# Antibody variants against an allene oxide cyclase barrel-like protein

A loop glutamate, set between a methionine and a valine, was the most distinctive residue of the site. The target was an allene oxide cyclase barrel-like domain-containing protein from Actinomycetes, possibly a single domain of it, and the binder was an antibody Fv. All structures and binding effects described here were computed, and none was measured.

Target sequence: MLELRMIEKTTKIHMNMEVDPRHVPVGWVALYFDDLYDESGTELIGKAYGVNHAIGERKSDGHMIQYVTEQFHLEDGSLCAEGPMDRQAVIAQEWVQIPVKGTAGIYLGMSGLWSWRLIDLTDPLIPLVSNIKLGP

Starting Fv: VH: QVQLQESGPGLVKPSETLSLTCAVSGYSISSFTYWGWIRQPPGKGLEWIGSISYRGSTYYNPSLKSRVTISVDTSKNQFSLKLSSVTAADTAVYYCAGGNAFMPIFYNWGQGTLVTVSS VL: QSVLTQPPSVSAAPGQKVTISCSGSSSNIGNGELSWYQQLPGTAPKKLIYDNTKRASGIPDRFSGSKSGTSATLGITGLQTGDEADYYCGTIETKWHWVFGGGTKLEIK

Here is the predicted structure of the unmutated complex.
């Protein structure tokens, strides 16, 4: 089992509409660019690029569901994660888990889970803890 | 670290335009944030003047809206306040501040600059 | 007219506890997220509490926030002389239109 423990910080983000933080509508899209750091948050080890979009409310609790796609580019290879996520869990700083696959380098042929959460909602760099666990 | 610093004339004559600039360092002004101006008359509380979003949309306090313009200069990483037709009532410490779109909070503040309106 | 109301001042001894209230309406506190700011003498305000109850990074846990209906409360325990400051509540009344409370001066006696 291979494990990556990282900090992500957003360097740039583009949105298709301006949103009220208390109310995110279906069809909202954010394209983002993150720097990847080691677990200490100090050494730059790669870059990530991704898209979030709001796809609909979950009937059981009314939570907005977003679909995320994120590509990870590290010195020794690359990975791609995608899947649905609960926006309410994201802004509550809960752990979110998204399937991930290795797409190049030492990660090729591996798969697992990308687990992440926001660290500080008041930080303009939108820092998050980003952990990837991979297996054959 | 993100830092904000106000600049501009500390003395403005009545009926003229108050003009301030906020320089932002350690963060791109065009990123996912919104930028605001807040003032505080001497010995009094905070009053929100207005904000500009990362997409360029402006929002102004209705009581000041006819006199306020907020703009961004991305090439200088700065945003600005213009308040026209000032009176003595506009004497205050003026703060610039920033926040992101996730939470309604001003998380970074400049140190503030006193602007006195006097003839 | 939508105004957030705070007491003009509160006072307590070092080591004691104080609460500061912020009263509003259904159009602001009752409908949105509330933040608290600390302004030390001669300085700019700084973030203290956001999203009603969450402490900003670096804020000790003796600061707490709560919200009920159209009212909010900032609690400070274990008071220190360095806590002597003005405290403001703030929220969005409409999309991106901000309102602040009148401020509360905390005196440590």

Numbering is sequential along each chain and follows no antibody convention. Binder residues are marked VH or VL, and unmarked residues belong to the target. Each variant was built on and compared with the parent sequence, meaning the best design at that point.

## Variant 1: VH Y107F and VL K54R

As far as binding the target went, VH Y107F with VL K54R was predicted to be beneficial. The starting Fv could not be placed reliably on the target, so there were no earlier contacts to compare. In CDR-H3, VH F107 lay against T122 and P124. In CDR-L2, VL R54 hydrogen-bonded to Q93 and the backbone of I91.

A ring without a hydroxyl may have suited the surface around the proline, and arginine offers more hydrogen-bond donors than lysine, but neither replacement was tested alone. Both were carried forward.

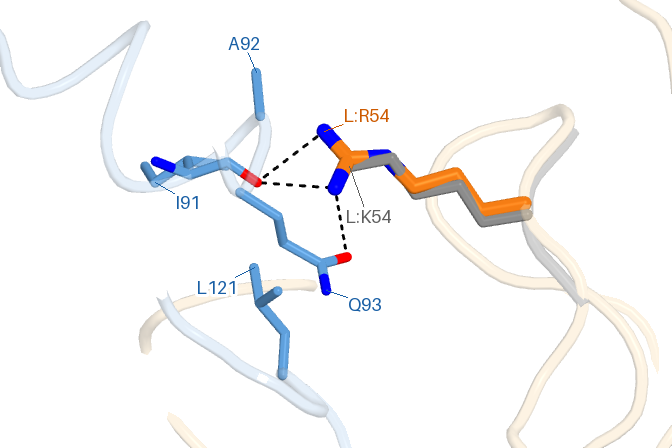
VL K54R beside target I91, A92, Q93 and L121, with the old side chain in gray, the new one in orange and target residues in blue. These views use one predicted model apiece and draw its polar contacts as dashes; some don't hold up in repeat predictions, and the text doesn't count them.

## Variant 2: VH S31G/S53G and VL G32L

The prediction classed VH S31G/S53G with VL G32L as strongly affinity-reducing. In the parent sequence, VH S31 in CDR-H1 hydrogen-bonded to the T11 backbone and VH S53 in CDR-H2 to E18, while VL G32 in CDR-L1 had no consistent partner. The variant gave no dependable model of the complex. The glycines removed hydroxyls and may have loosened their loops, though the bulkier leucine could also have contributed. The set was dropped.

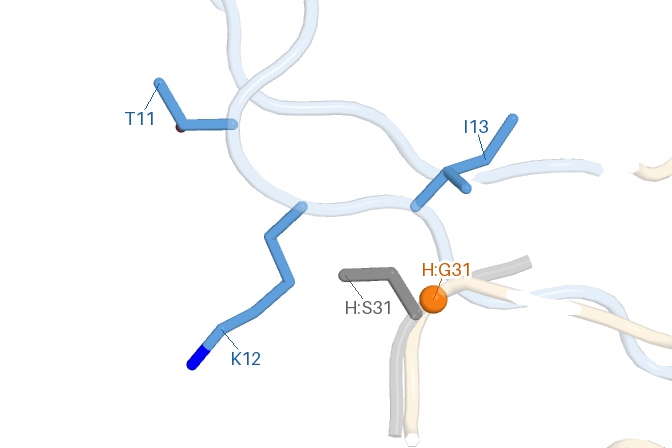
VH S31G beside target T11, K12 and I13.

## Variant 3: VH F32D/Y34R/A101F

In modelled binding, VH F32D/Y34R/A101F outperformed the parent sequence. In CDR-H1, VH F32 had rested against I13 and M15. VH D32 instead paired backbone to backbone with I13, contacted H14 and M15, and hydrogen-bonded to the M15 backbone. VH R34 turned the tyrosine's hydrogen bond with E18 into a salt bridge. In CDR-H3, VH A101 had only grazed V19 and P21, whereas VH F101 lay against M15.

Nearby, VH S31 moved its hydrogen bond from the T11 backbone to that of I13. A plausible reading was that CDR-H1 now satisfied the strand's polar edge while CDR-H3 supplied the aromatic cover for the methionine. All three replacements were kept.

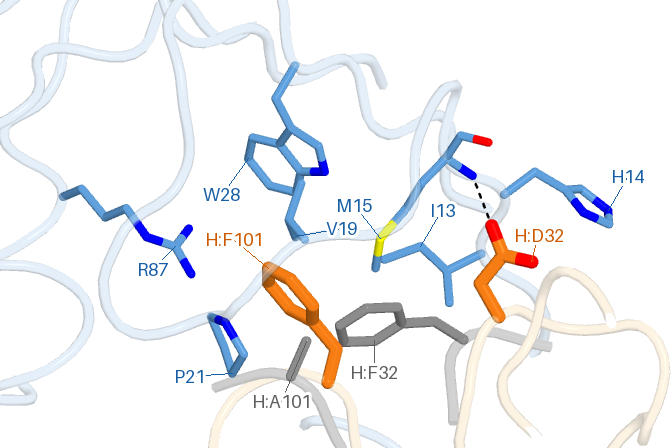
VH F32D/A101F with target I13, H14, M15, V19 and P21.

## Variant 4: VH N100Y and VL R54W/S57Q

Grafting VH N100Y and VL R54W/S57Q onto the parent sequence greatly loosened its predicted grip. VH N100 in CDR-H3 had hydrogen-bonded to the backbones of L121 and D123, VL R54 had bonded to I91 and Q93, and VL S57 had skimmed D120 and T122. No reliable binding geometry remained. Large aromatics may have fitted poorly where polar groups had met the target backbone, but the replacements could not be judged separately. None was retained.

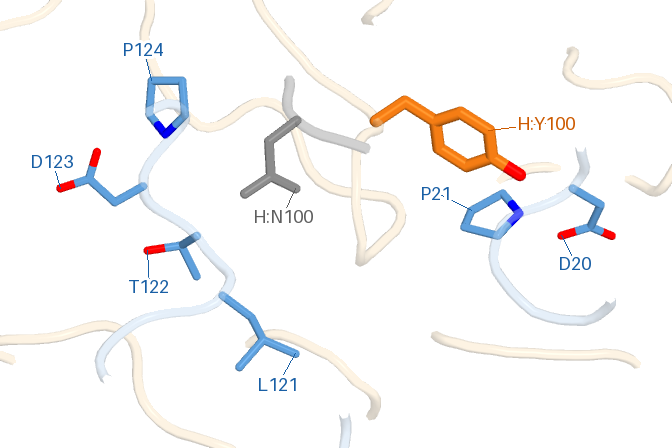
VH N100Y, laid onto the parent's pose, with target D20, P21 and L121 to P124.

## Variant 5: VH Y27D and VL E33S

With VH Y27D and VL E33S, the computed grip on the target was looser than before. VH Y27 in CDR-H1 had covered P124 and L125, and the aspartate reached only L125. VL S33 in CDR-L1 still touched R22 but lacked the glutamate's salt bridge. The contact of VH V2 with L125 and the backbone pairing of VH D32 with I13 also disappeared. Reduced nonpolar cover and the missing charge pair were both possible causes, and the parent sequence stood.

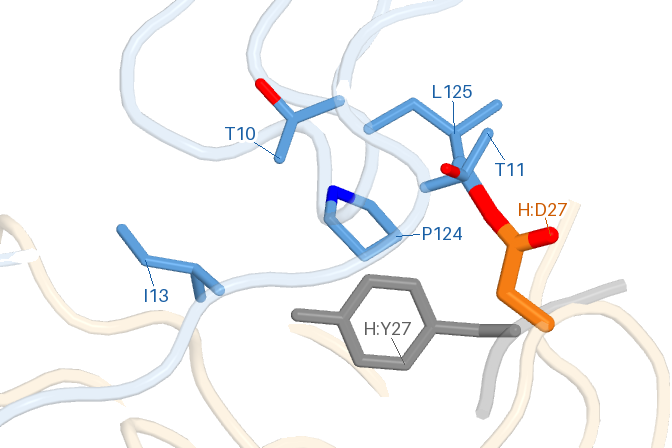
VH Y27D with target T11, I13, P124 and L125.

## Variant 6: VH F102D and VL W96Y

The variant carrying VH F102D and VL W96Y was expected to bind far less strongly. VH F102 in CDR-H3 had nestled among I91, L118 and I126, and VL W96 in CDR-L3 had lain along V19, D20 and P21. The new Fv could not be positioned with confidence. Burying a carboxylate among aliphatic side chains is costly, which made the aspartate the likelier cause, although the smaller VL ring may have mattered too. Both were discarded.

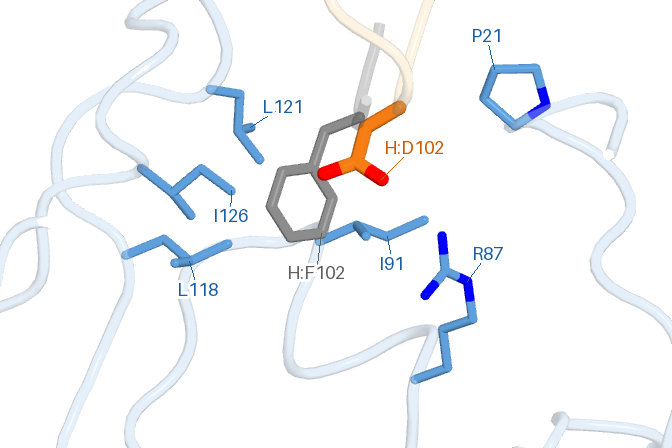
VH F102D with target R87, I91, L118, L121 and I126.

## Variant 7: VH D32T/F107H and VL G32L

For predicted binding, VH D32T/F107H with VL G32L was detrimental. VH T32 merely leaned on I13, without the aspartate's hydrogen bonds to the I13 and M15 backbones. VH H107 touched P124 where the phenylalanine had touched T122, and VL L32 lost the glycine's faint contact with R22. Weaker pairing with the strand seemed the simplest explanation, and the parent sequence was unchanged.

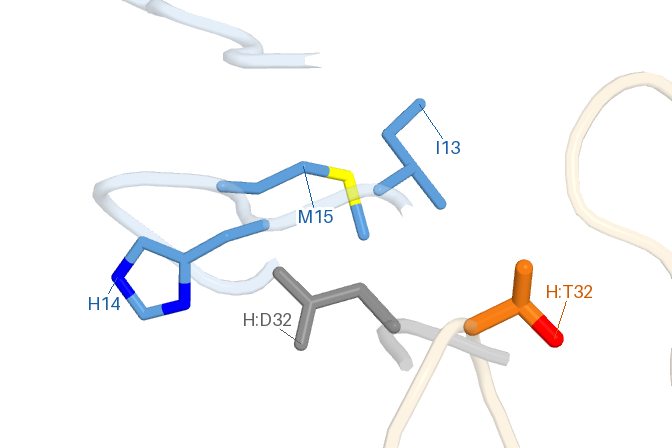
VH D32T beside target I13, H14 and M15.

## Variant 8: VH S30W/R34K/F107R and VL E33W

VH S30W/R34K/F107R with VL E33W was computed to be affinity-reducing, despite several new contacts. VH W30 covered K12 and H14, which the serine had only brushed. VH R107 formed salt bridges with D120 and D123 and hydrogen-bonded to T122, and VL W33 lay against D20 and R22.

However, VH K34 scarcely reached E18, so that salt bridge was gone, as was the one from VL E33 to R22. VL K47 also lost its hydrogen bond to the T122 backbone. The gains may not have repaid these losses and the cost of stripping water from charged groups. The set was not kept.

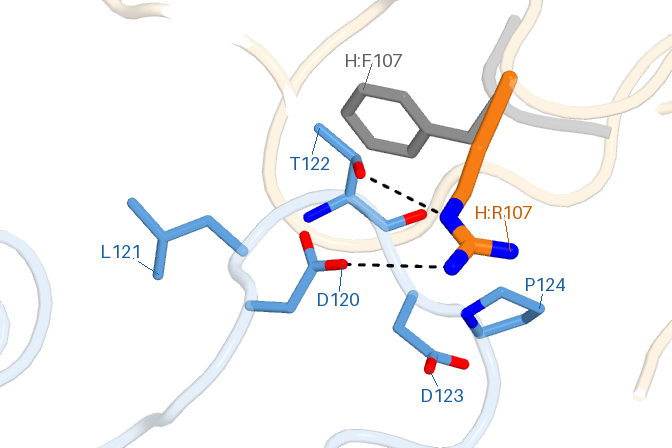
VH F107R beside the target loop from D120 to P124.

## Variant 9: VH D32S/F101K/F107I

VH D32S/F101K/F107I underperformed the parent sequence by a wide predicted margin. VH S32 preserved the hydrogen bonds to the strand but lost H14, and VH I107 still met T122, although VL K47 no longer did. VH K101 lay among I13, M15 and I126, where the phenylalanine had contacted M15. A positive charge without a partner in such nonpolar surroundings was a likely penalty, though it was not isolated. The parent sequence was retained.

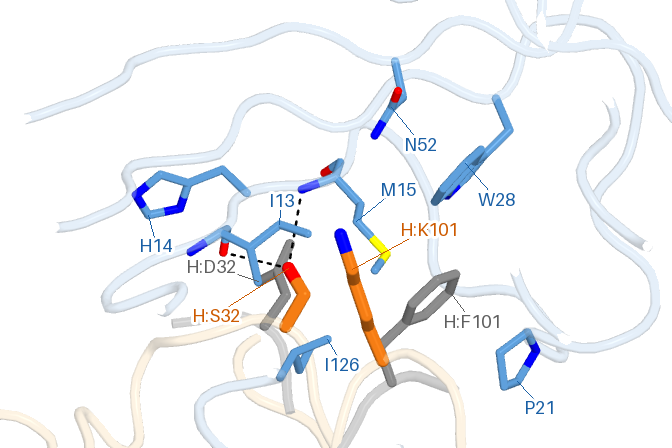
VH D32S/F101K with target I13, H14, M15 and I126.

## Variant 10: VH T33N/R55S/P104H and VL E93D

Adding VH T33N/R55S/P104H and VL E93D to the parent sequence greatly improved its modelled grip. In CDR-H2, VH R55 had hydrogen-bonded to the M15 backbone, whereas VH S55 sat against E18 and hydrogen-bonded to it. In CDR-H3, VH P104 had made no lasting contact, and VH H104 reached D20 and P21. VH position 33 and VL position 93 had no steady partner before or after.

A small hydroxyl side chain may have fitted beside E18 better than a long arginine, while histidine extended the interface along the same loop. The gain belonged to the set, and all four were carried forward.

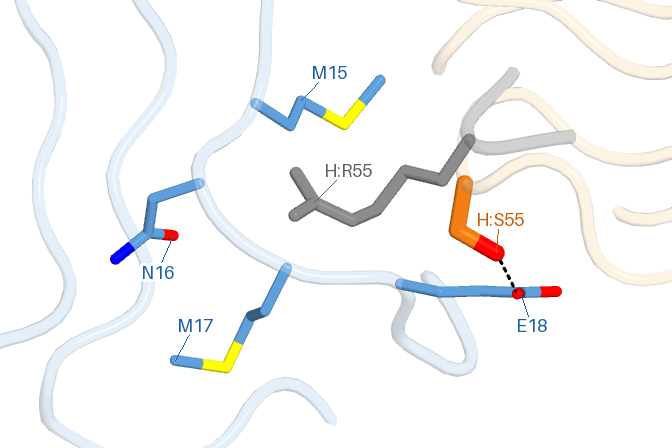
VH R55S beside target M15, N16, M17 and E18.

## Variant 11: VH I105V and VL L34I

The predicted grip of the variant with VH I105V and VL L34I was much looser than before. Neither position, in CDR-H3 and CDR-L1 respectively, engaged the target consistently in either form. Elsewhere, VH D32 gained contact with M15 and VH M103 with L121, so the contacts did not explain the result. The pair was dropped.

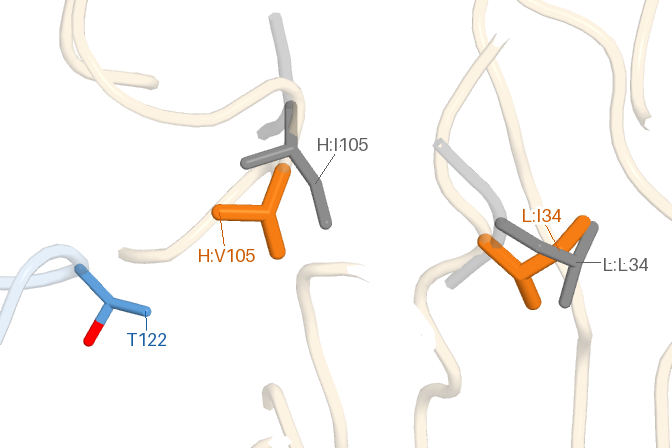
VH I105V and VL L34I with target T122.

## Variant 12: VH I105V and VL T94E

The variant with VH I105V and VL T94E was expected to bind about as strongly as the parent sequence, which stayed in place. Neither the VH position nor the CDR-L3 position held a steady target contact before or after. Because VH I105V was tolerated here, VL L34I became the likelier source of the previous loss, perhaps through altered packing inside the Fv.

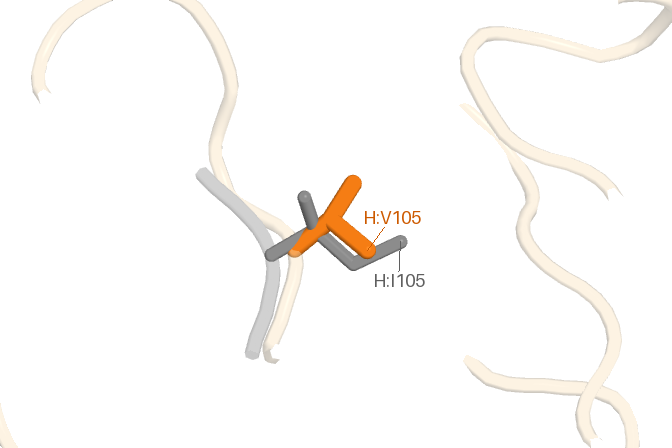
VH I105V, with no target residue near enough to be drawn.

## Variant 13: VH G26F/Y54W/F107H and VL D51E

In terms of computed binding, VH G26F/Y54W/F107H with VL D51E was highly detrimental. VH Y54 in CDR-H2 had rested on M15 and E18 while hydrogen-bonding to the backbones of M17 and V19. VH G26 had grazed L125, VH F107 had met T122, and VL D51 had no regular partner. The variant yielded no trustworthy complex. Tryptophan is larger than tyrosine and lacks its hydroxyl, which may have spoiled the fit, but any of the four could have contributed. None was adopted.

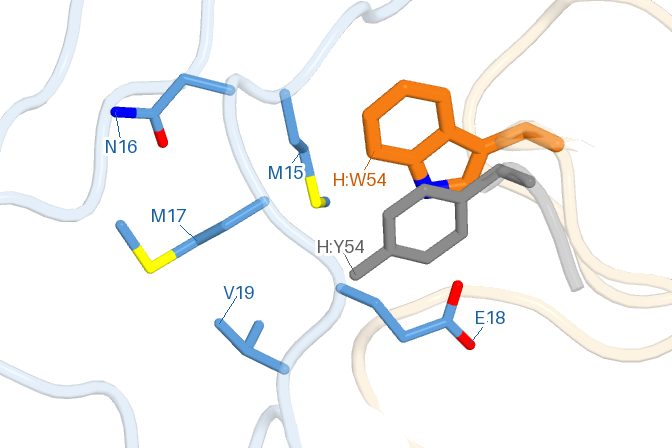
VH Y54W beside target M15 to V19.

## Variant 14: VL I92V/W96G/H97V

The CDR-L3 set VL I92V/W96G/H97V was predicted to be strongly affinity-reducing. VL W96 had spanned E18, V19 and D20, and glycine kept none of that contact. The other two positions had no steady target partner in either form. The Fv shifted on the target, and VH D32 lost its backbone pairing with I13. This suggested that the indole helped to orient the whole binder, and the parent sequence was kept.

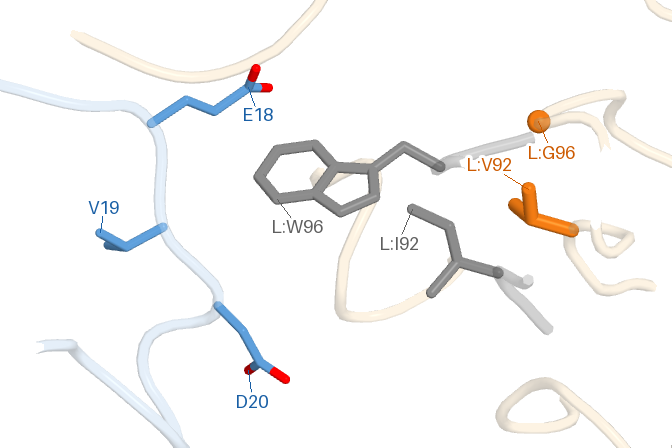
VL I92V/W96G with target E18, V19 and D20.

## Variant 15: VH G99I/N100G

VH G99I/N100G outperformed the parent sequence in predicted binding. VH G99 had brushed P124 and VH N100 had hydrogen-bonded to the L121 backbone, yet neither new residue contacted the target steadily. The gains lay further along CDR-H3, where VH H104 hydrogen-bonded to D20, VH I105 met T122 and VH F107 regained P124.

The pair may have let the loop settle differently, and both were kept. The asparagine's hydrogen bond was evidently dispensable here, so any harm from VH N100Y earlier more plausibly came from bulk.

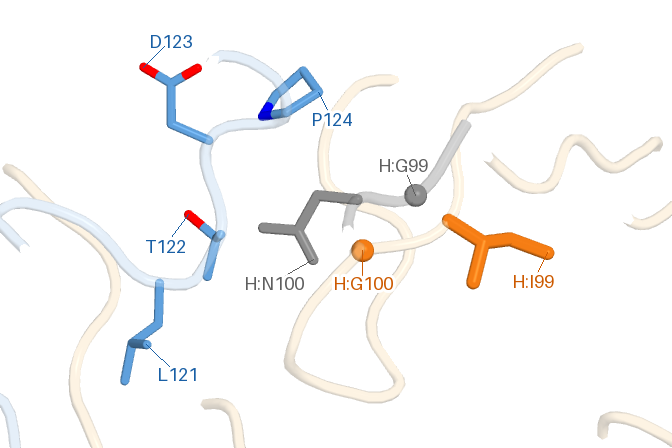
VH G99I/N100G beside target L121, T122, D123 and P124.

## The final design

Variant 15 was the best overall, with a confidently modelled interface and far better predicted binding than the start. It carried VH F32D/T33N/Y34R/R55S/G99I/N100G/A101F/P104H/Y107F and VL K54R/E93D.

Final Fv: VH: QVQLQESGPGLVKPSETLSLTCAVSGYSISSDNRWGWIRQPPGKGLEWIGSISYSGSTYYNPSLKSRVTISVDTSKNQFSLKLSSVTAADTAVYYCAGIGFFMHIFFNWGQGTLVTVSS VL: QSVLTQPPSVSAAPGQKVTISCSGSSSNIGNGELSWYQQLPGTAPKKLIYDNTRRASGIPDRFSGSKSGTSATLGITGLQTGDEADYYCGTIDTKWHWVFGGGTKLEIK

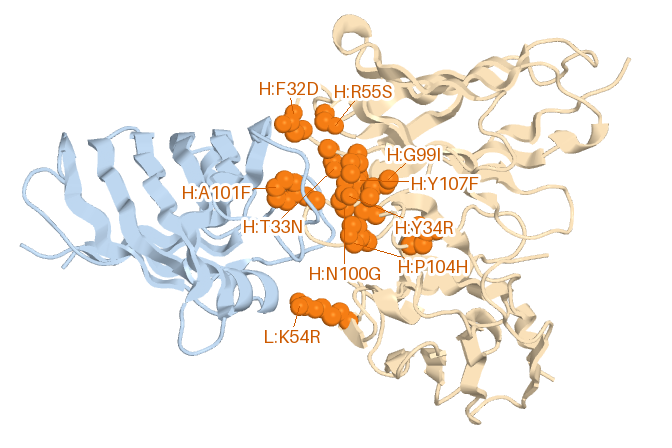
The whole final complex, with the target in pale blue, the binder in pale orange and side chains that differ from the start as orange spheres.

## What the predictions favored

Around E18, the predictions favored hydroxyl donors, supplied by VH S53, S55, S57 and Y59, with VH Y54 bonding to the neighboring backbone. Further along that loop, they favored the broad ring of VL W96 over V19 and D20, VH H104 beside D20, and acidic VL E33 and VL D51 near R22. At the strand from K12 to M15, they favored the small polar residues VH S30, S31 and D32. VH R34 and VL R54 arrived in improved variants, but their contacts did not persist in the final model.

On the nonpolar surface, the predictions favored aromatic rings: VH F101 against I13, M15 and I126, VH F102 against L118, L121 and I126, and VH Y27 and VH F107 around P124. VH I105, VL K47 and VL Y50 completed the contact at T122.

They disfavored sets that put charge at VH 101 or 102, shrank VL W96 or VH Y27, enlarged VH 54 or 100, or disturbed the strand pairing. Added contacts alone did not ensure better predicted binding. Because every variant combined replacements, these single-position preferences remained inferences.